The target is a bacterial DNA-binding transcriptional regulator of the MarR family.

Target sequence: METIIKTMQSSTPSASVSALEDHVGFWLRFVSNHVSGEFARQVEQRGVSVSDWVAMREMYRHEQSGAAELVSALGMTKGAVSKIVTRLQKKGLVARAPGVVDKRAQHLMLTPAGRALVPELAAIADRNDASCFASLSVAQRQSLMGMMQQIVQDRQLRQVPTE

Starting minibinder: MSIKERYIRALRIFAFNMSEEDLERLEEEVREADDDDDAEEVLMRFFGYGGPAMMRRLLALAQ

Modelled complex:
Amino acid sequence: METIIKTMQSSTPSASVSALEDHVGFWLRFVSNHVSGEFARQVEQRGVSVSDWVAMREMYRHEQSGAAELVSALGMTKGAVSKIVTRLQKKGLVARAPGVVDKRAQHLMLTPAGRALVPELAAIADRNDASCFASLSVAQRQSLMGMMQQIVQDRQLRQVPTE
Amino acid sequence: MSIKERYIRALRIFAFNMSEEDLERLEEEVREADDDDDAEEVLMRFFGYGGPAMMRRLLALAQ
């Protein structure tokens, strides 16, 4: 029978905790925050918030949106979504209409002004992304995107919150 | 503890991959928000899509 004897080193470790900078996640956070901050600044110059943009983009996908569907899609509270919708109505970008199936149900839709604005905000988003990653080559950006998409898929990170 | 203070505590627990400057800025904006619904928009502004839902999940786990 072989006995395994482990020899302990007498030295005291001075630092065994990795630096935050040793983690890819630390650098991802910096880049993500920069992209988000630059986008927020640019859309705010157009008189809308990031929240306004996200809500309008979701409504752009449909002729009409139910309020509950919009809350679910935005991943925000009902109160927050209600405030966003009210603000967009005051800006003339969103309107309420009776539902087709249930006239008591209020549905949301973009006004002609709102529907015209979404492609302009999307173009801002496209240019912001290109600008923020401009120091990388096209090949590097595609490789980075592919690696992040692989992790998102493998970990199922696009799952909709259920609670 | 106020709901805003719970958000700030959760941010410090779960935002360890954020620079101190960015975290201080985010905390200040959360403190200045009028209510929880306005704080949701702060989270959307800083983290983009999915930020508010992520924070609510983290608060539920931290309880």
């Amino acid at each position: 029978m072989e006995t395994i004897i482990k020899t302990m080193q007498s030295s005291t470790p001075s630092a065994s905790v990795s630096a935050l900078e040793d983690h890819v996640g630390f650098w991802l956070r910096f880049v993500s925050n920069h992209v988000s901050g630059e986008f927020a600044r640019q859309v705010e110059q157009r008189g809308v918030s990031v929240s306004d943009w996200v809500a309008m983009r979701e409504m752009y996908r449909h002729e009409q949106s139910g309020a509950a569907e919009l809350v679910s899609a935005l991943g925000m509270t009902k109160g927050a979504v209600s405030k966003i919708v009210t603000r967009l109505q005051k800006k003339g970008l969103v309107a309420r209409a009776p539902g087709v199936v249930d006239k008591r149900a209020q549905h949301l839709m973009l006004t002609p002004a709102g529907r015209a604005l979404v492609p302009e905000l999307a173009a801002i988003a496209d240019r912001n992304d290109a600008s923020c990653f401009a120091s990388l080559s096209v090949a590097q950006r595609q490789s980075l995107m592919g690696m992040m998409q692989q992790i998102v898929q493998d970990r199922q990170l696009r799952q909709v919150p259920t609670e | 503890m106020s709901i805003k203070e719970r958000y700030i505590r959760a941010l410090r627990i779960f935002a360890f991959n954020m620079s101190e400057e960015d975290l201080e800025r985010l905390e200040e904006e959360v403190r200045e928000a009028d209510d929880d619904d306005d704080a949701e928009e702060v989270l959307m502004r800083f983290f983009g899509y999915g930020g508010p839902a992520m924070m609510r999940r983290l608060l539920a786990l931290a309880q």

Every structure and outcome described here was predicted by computer, and none has been tested in the laboratory.

## Step 1: Asp38 and Met44

Changing the binder's aspartate 38 to tryptophan and methionine 44 to serine was expected to hurt. In the starting design, which served as the reference, Asp38 formed a salt bridge with target Lys83, and Met44 rested against target Ser51, Val54 and Met76. The variant could not be placed reliably on the target. Losing either the charge pair or the greasy side chain could have been responsible.

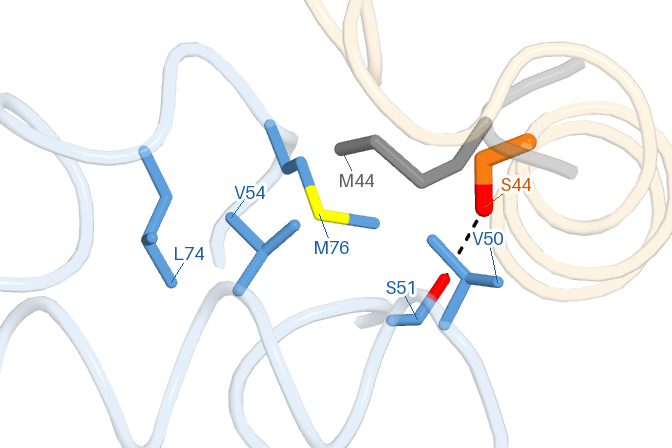
Methionine 44 to serine near target Ser51, Val54 and Met76, with the old side chain gray, the new one orange and target residues blue. These views use one predicted model apiece and draw its polar contacts as dashes; the description keeps to bonds found in a majority of the models.

## Step 2: Glu41

Glutamate 41 to lysine was also expected to hurt. From the binder's third helix, Glu41 had hydrogen-bonded to target Ser51, leaned on Ile84 and paired with Arg87. A positive charge beside that arginine may have been unwelcome, though the modelled complex was too uncertain to show it.

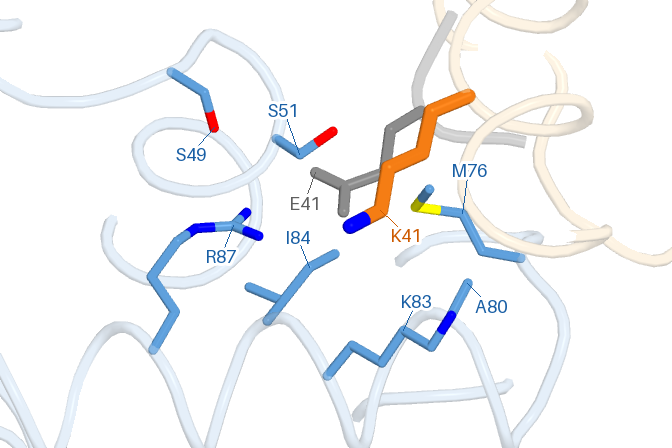
Glutamate 41 to lysine, laid onto the earlier pose near target Ser51, Ile84 and Arg87.

## Step 3: Glu41

With glutamate 41 changed to proline, binding was expected to suffer. Again no dependable pose emerged. Proline cannot offer the target's Ser51 and Arg87 a polar partner, and its ring may also have strained the helix.

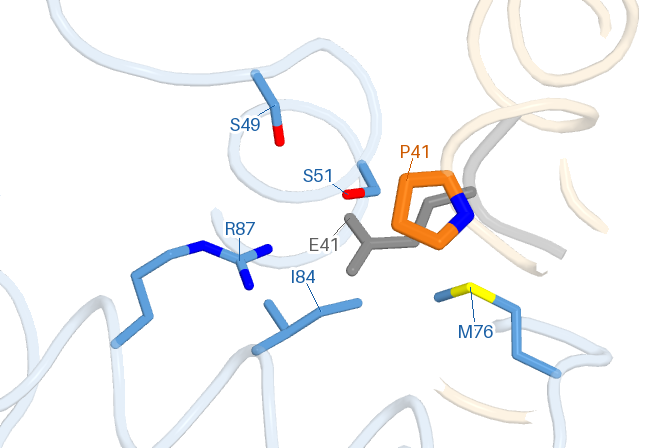
Glutamate 41 to proline, with target Ser51, Ile84 and Arg87.

## Step 4: Glu41

Glutamate 41 to glycine was expected to make little difference. Glycine kept no lasting contact, and the binder shifted. Its Asp38 settled against target Lys83, its Glu40 hydrogen-bonded to target Thr77 and its Tyr49 met target Phe39, while hydrogen bonds from binder Asp37, Tyr49 and Arg56 disappeared. The salt bridge to target Arg87 was apparently dispensable in this altered pose. The reference stayed unchanged.

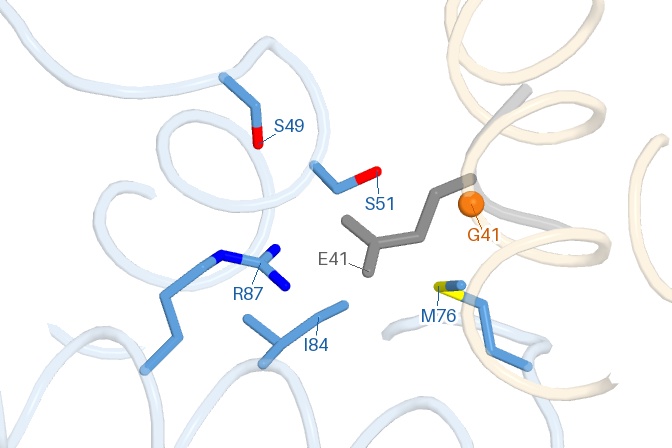
Glutamate 41 to glycine, with target Ser51, Ile84 and Arg87.

## Step 5: Asn17 and Ala53

Together, asparagine 17 to aspartate and alanine 53 to proline were expected to help. The pose moved, and binder loop residue 17 left target Phe26 for Arg29, a plausible neighbour for an acid, although no salt bridge formed. Binder residue 53 stayed peripheral, brushing target Arg158 instead of Gly75 and Pro161. Neither substitution could be credited alone, and both entered the new reference.

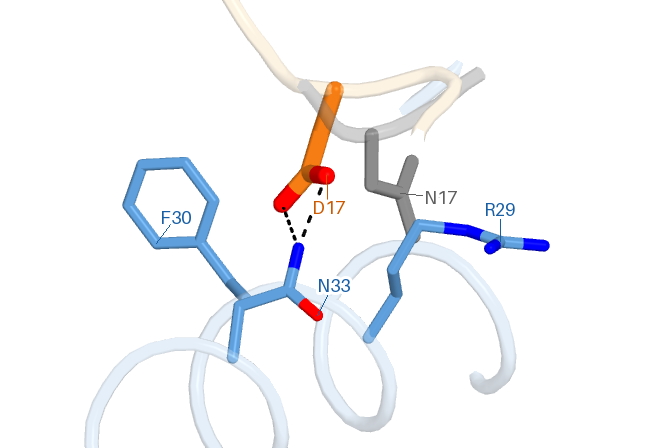
Asparagine 17 to aspartate near target Arg29, Phe30 and Asn33, with the old binder laid onto the new pose.

## Step 6: Met44, Pro52 and Leu59

Methionine 44 to arginine, proline 52 to arginine and leucine 59 to alanine were expected to hurt badly. In the reference, Met44 and Leu59 both lay against target Met76, and Pro52 against target Ala73 and Leu74. The variant had no trustworthy pose. Bringing charged side chains to this largely nonpolar surface while trimming a leucine probably spoiled the fit.

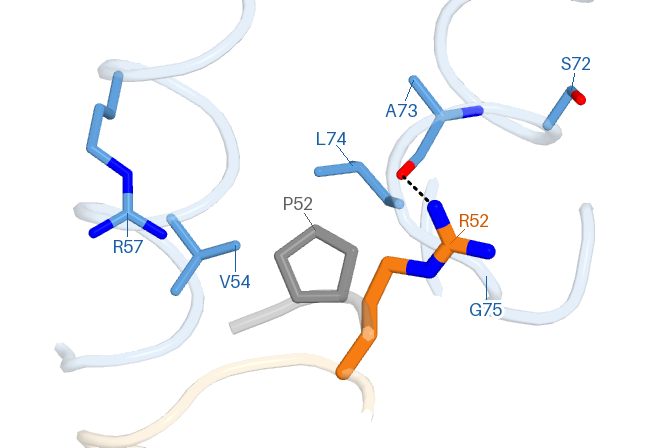
Proline 52 to arginine, with target Val54, Ala73 and Leu74.

## Step 7: Phe14, Asp37 and Arg57

The combination of phenylalanine 14 to leucine, aspartate 37 to leucine and arginine 57 to tryptophan was expected to hurt. Leu14 gained a backbone hydrogen bond to target Arg29. Leu37 still covered target Gly79, Ala80 and Lys83, but lost the aspartate's hydrogen bond to the Ala80 backbone. Trp57 exchanged a hydrogen bond with the backbone of target Leu157 for packing against Val160 and Pro161. The added nonpolar surface may not have repaid the lost polar contacts.

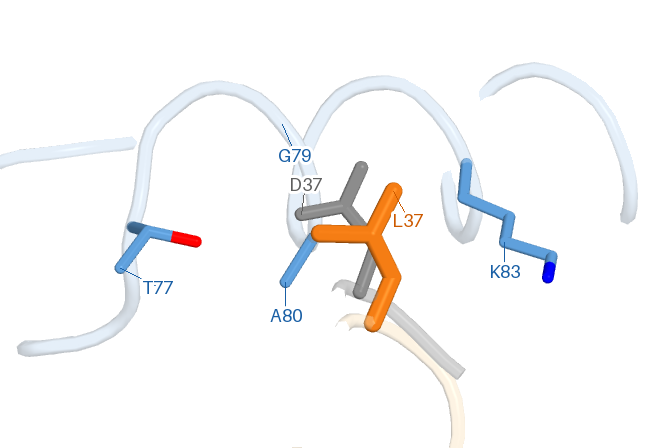
Aspartate 37 to leucine, with target Gly79, Ala80 and Lys83.

## Step 8: Ile3, Ser19 and Arg45

Isoleucine 3 to arginine, serine 19 to proline and arginine 45 to lysine were expected to help, and became part of the reference. Where the serine had made no stable contact, Pro19 sat against target Phe26 and Phe30, aromatic rings that suit proline's own ring. Arg3 only grazed target Thr77. Lys45 kept touching target Ala40 and reached Val50, but lacked the arginine's salt bridge to target Glu44. Binder Asp17 now paired with target Arg29. The proline offered an appealing explanation, but was never tested alone.

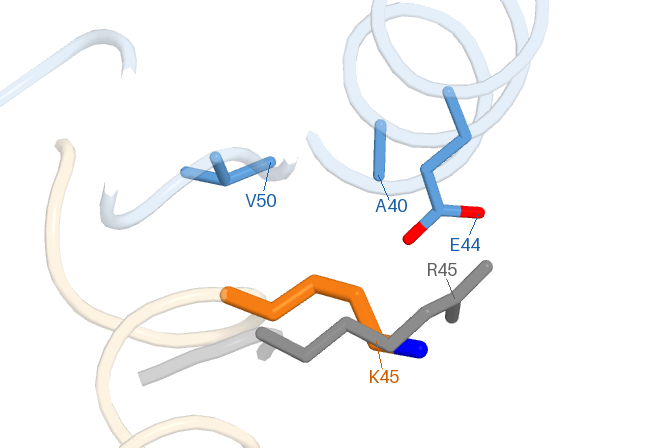
Arginine 45 to lysine, with target Ala40, Glu44 and Val50.

## Step 9: Ala15, Phe46 and Arg56

Binding was expected to weaken with alanine 15 to arginine, phenylalanine 46 to histidine and arginine 56 to asparagine. Arg15 hydrogen-bonded to target Asn33, but pressed its positive charge close to target Arg29. His46, like the phenylalanine, scarcely reached target Ser36. Asn56 touched target Val160, giving up the arginine's hydrogen bond to the Ser72 backbone and its contact with Gly75. Charge repulsion and shortened reach were both plausible costs.

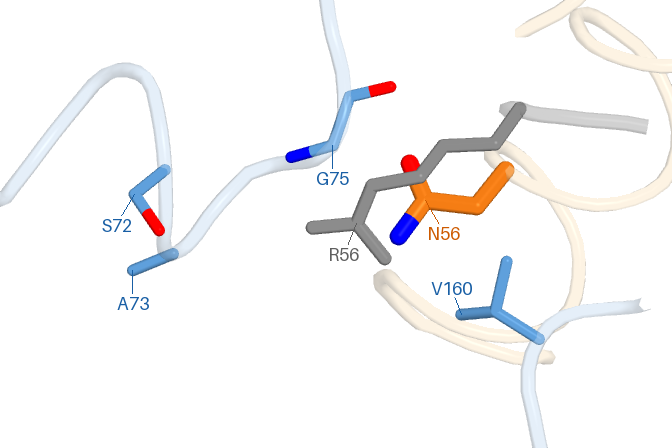
Arginine 56 to asparagine, with target Ser72, Gly75 and Val160.

## Step 10: Met18

Methionine 18 to glutamate was expected to hurt. The methionine had lain against target Arg29, whereas the glutamate hydrogen-bonded to target Asn33, and binder Asp17 lost its salt bridge to Arg29. An acid placed near an arginine did not necessarily pair with it, and nonpolar contact seemed more useful here.

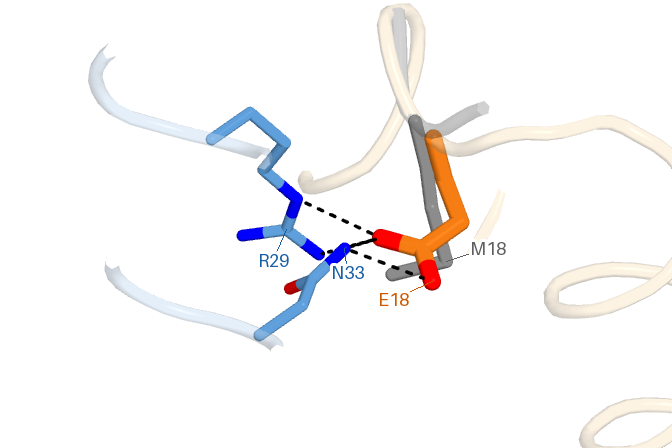
Methionine 18 to glutamate, with target Arg29 and Asn33.

## Step 11: Glu41

Although chemically conservative, glutamate 41 to glutamine was expected to hurt a great deal. Gln41 still touched target Ile84, but a hydrogen bond replaced the salt bridge to Arg87, and contact with Ser51 vanished. Binder Leu59 also left target Met76. Lost charge alone could not explain so large an effect, since glycine had been tolerated, albeit in an earlier reference and with a shifted pose.

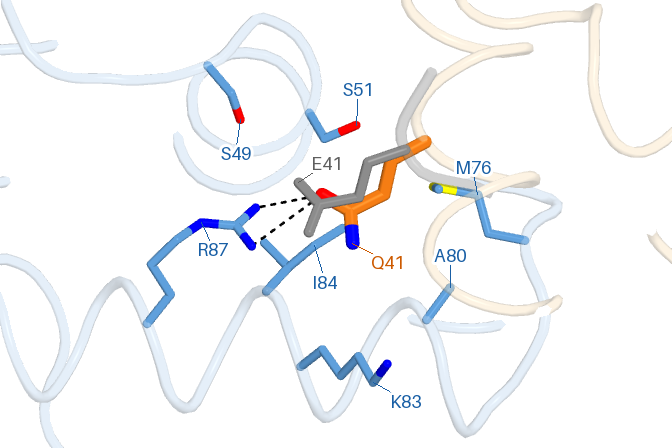
Glutamate 41 to glutamine, with target Ser51, Ile84 and Arg87.

## Step 12: Phe16

Phenylalanine 16 to proline was expected to help, and was carried forward. The proline made only glancing contact with target Leu20, where the phenylalanine had packed. Around it, binder Asp17 gave up target Arg29 and met Gly25, while binder Pro19 and Asp22 gained packing against target Arg29 and Asn33, respectively. Proline restricts the backbone, so the benefit may have come from shaping the loop.

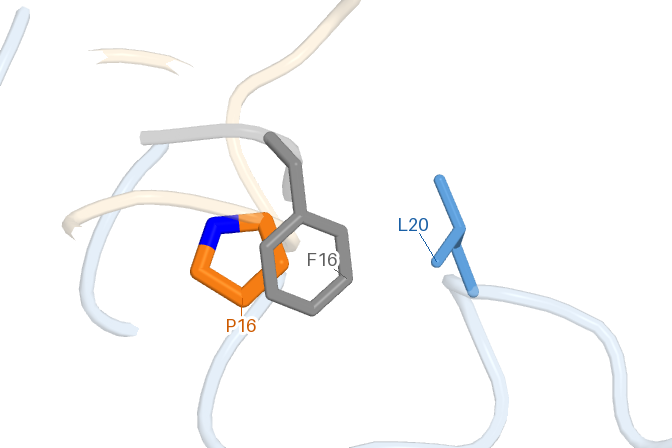
Phenylalanine 16 to proline, beside target Leu20.

## Step 13: Phe14 and Lys45

Phenylalanine 14 to tryptophan with lysine 45 to phenylalanine was expected to hurt severely. Trp14 remained on the fringe of target Arg29, and Phe45 added target Val50 to the lysine's contact with Ala40. Elsewhere, binder Asp17, Pro19 and Asp22 lost contacts with target Gly25, Arg29 and Asn33. A disturbed loop, or the missing positive charge near target Glu44, may have contributed, but the substituted residues' own contacts did not explain the loss.

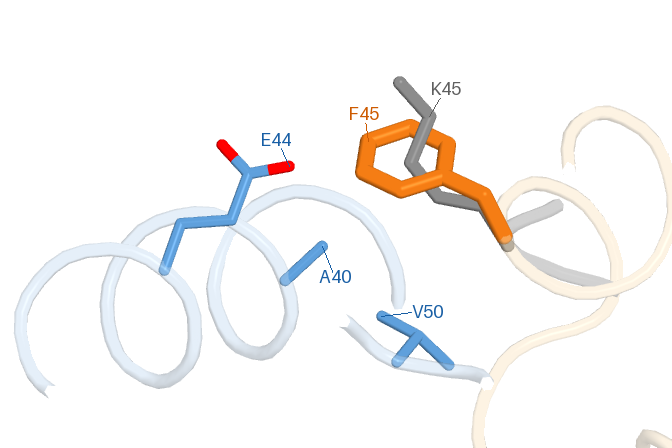
Lysine 45 to phenylalanine, with target Ala40, Glu44 and Val50.

## Step 14: Ala15

On its own, alanine 15 to leucine was expected to help, giving a new reference. Alanine had hardly reached target Arg29, whereas leucine packed against it, presumably without the repulsion an arginine would bring. Farther away, binder Arg3 hydrogen-bonded to target Thr77, binder Lys45 paired with target Glu44, and binder Phe46 met target Asn33. The gain may therefore have been spread across the interface.

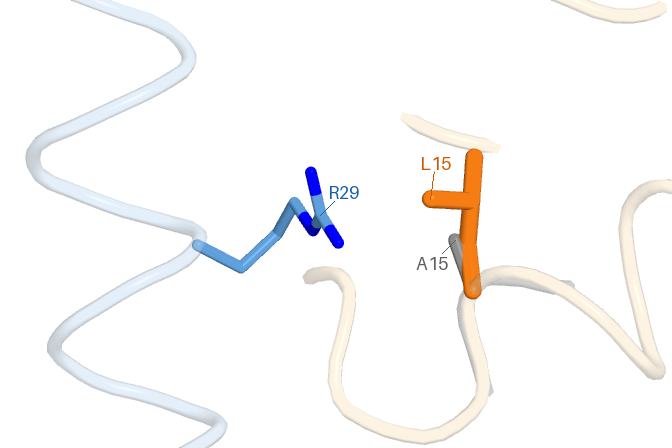
Alanine 15 to leucine, beside target Arg29.

## Step 15: Leu43

Leucine 43 to methionine was expected to hurt considerably. Neither side chain consistently touched the target, so direct contacts offered no explanation. Binder Phe46, Tyr49 and Pro52 nevertheless lost contacts with target Asn33, Asn128 and Val54, respectively. The leucine may have supported the binder's own fold, positioning its neighbours.

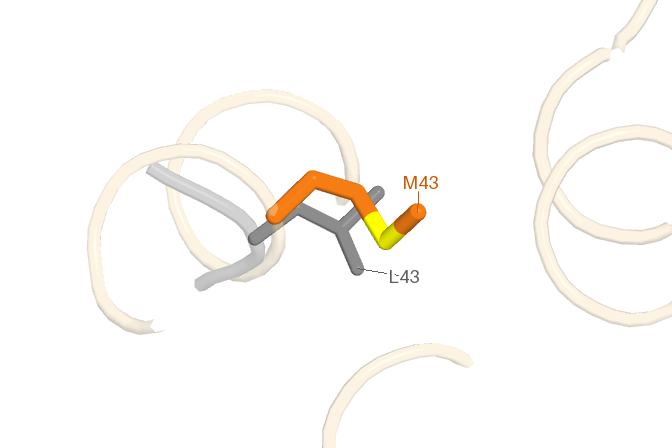
Leucine 43 to methionine, with no target residue close enough to be drawn.

## Step 16: Arg3 and Tyr7

Returning arginine 3 to isoleucine while changing tyrosine 7 to tryptophan was expected to do substantial harm. Arg3 had hydrogen-bonded to target Thr77 and Tyr7 had skimmed it, but neither replacement held a contact. The binder shifted, its Glu40 losing a hydrogen bond to Thr77 as its Asp37 gained one. Either the missing polar group or the bulkier ring could have unsettled the pose.

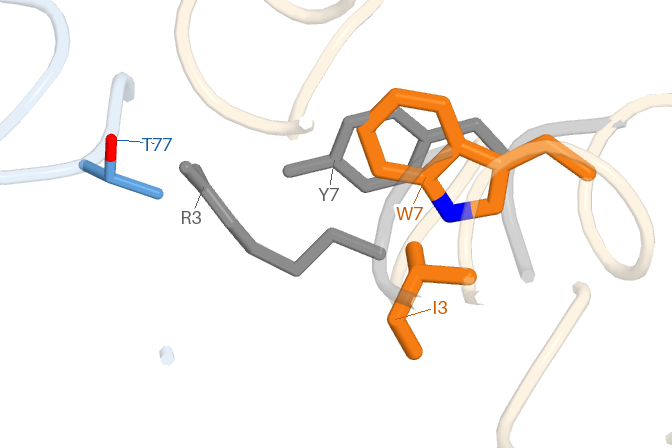
Arginine 3 to isoleucine and tyrosine 7 to tryptophan, near target Thr77.

## Step 17: Glu41

For glutamate 41 to leucine, the expectation was that it would hurt. Leucine packed against target Ala80, Lys83 and Ile84, but the bonds to Ser51 and Arg87 were gone, as was binder Tyr49's hydrogen bond to target Asn128. Glutamate seemed the best match among the side chains tried, although the glycine result suggested that a shifted pose could make up for its absence.

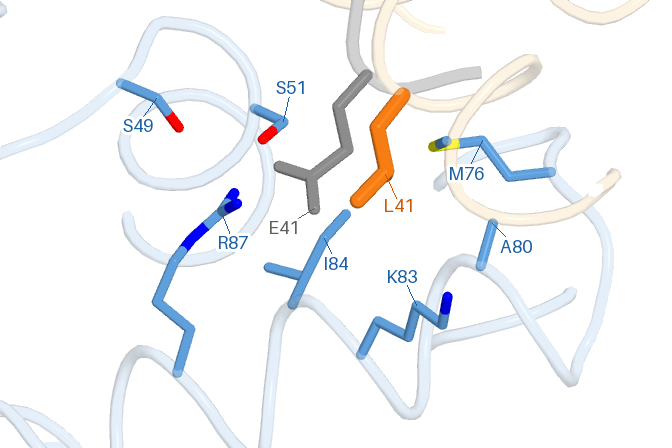
Glutamate 41 to leucine, with target Ser51, Ala80, Lys83, Ile84 and Arg87.

## Step 18: Tyr49

Tyrosine 49 to methionine was expected neither to help nor to hurt, and the tyrosine stayed. It had packed against target Val35, Phe39 and Ala125 and hydrogen-bonded to target Arg57, Asn128 and the Ala125 backbone. Methionine retained only the packing against Phe39 and Ala125, suggesting that filling this space mattered more than the hydrogen bonds.

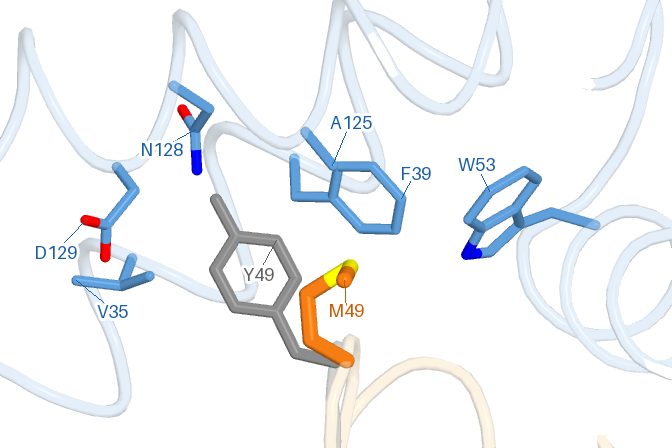
Tyrosine 49 to methionine, with target Val35, Phe39, Ala125 and Asn128.

## What the predictions favored

The best design was the reference from step 14, carrying Arg3, Leu15, Pro16, Asp17, Pro19, Lys45 and Pro53. It was predicted to bind far better than the starting design, with a confidently modelled interface.

Final minibinder: MSRKERYIRALRIFLPDMPEEDLERLEEEVREADDDDDAEEVLMKFFGYGGPPMMRRLLALAQ

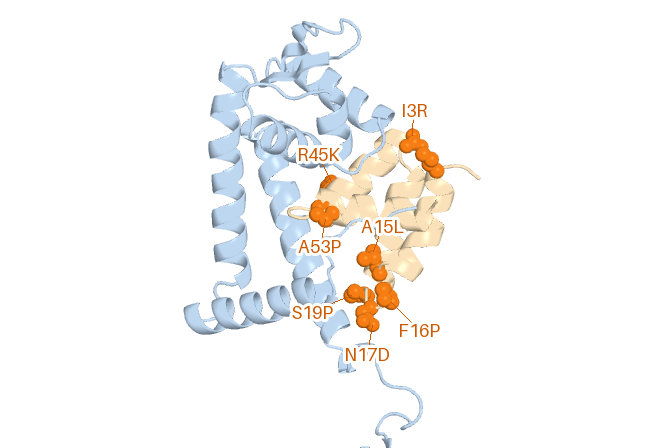
The final complex, with the target pale blue, the binder pale orange and side chains that differ from the start as orange spheres.

The predictions favored a binder loop with proline at 16 and nonpolar side chains at 15 and 18 against target Arg29, each supported by a single substitution. Asp17 and Pro19, beside target Phe26, arrived with other changes, so their individual value was less certain.

Along the binder's third helix, the favored design presented acids at 35 to 41: Asp35 and Asp38 to target Lys83, Asp37 to Ala80, Glu40 to Thr77, and Glu41 to Ser51 and Arg87. Binder Lys45 answered target Glu44. Nonpolar binder Met44, Pro52 and Met55 covered the target's Val54, Leu74 and Met76, while position 49 accepted tyrosine or methionine against target Phe39. Long, polar binder Arg3 and Arg56 reached target Thr77 and the backbone of Ser72 and Ala73, respectively.

The predictions argued against glutamate at binder position 18, methionine at 43, and lysine, proline, glutamine or leucine at 41. More tentatively, because the substitutions came in groups, they discouraged positive charge beside target Arg29, polar replacements on the nonpolar patch, and larger aromatics at binder positions 7, 14 and 45.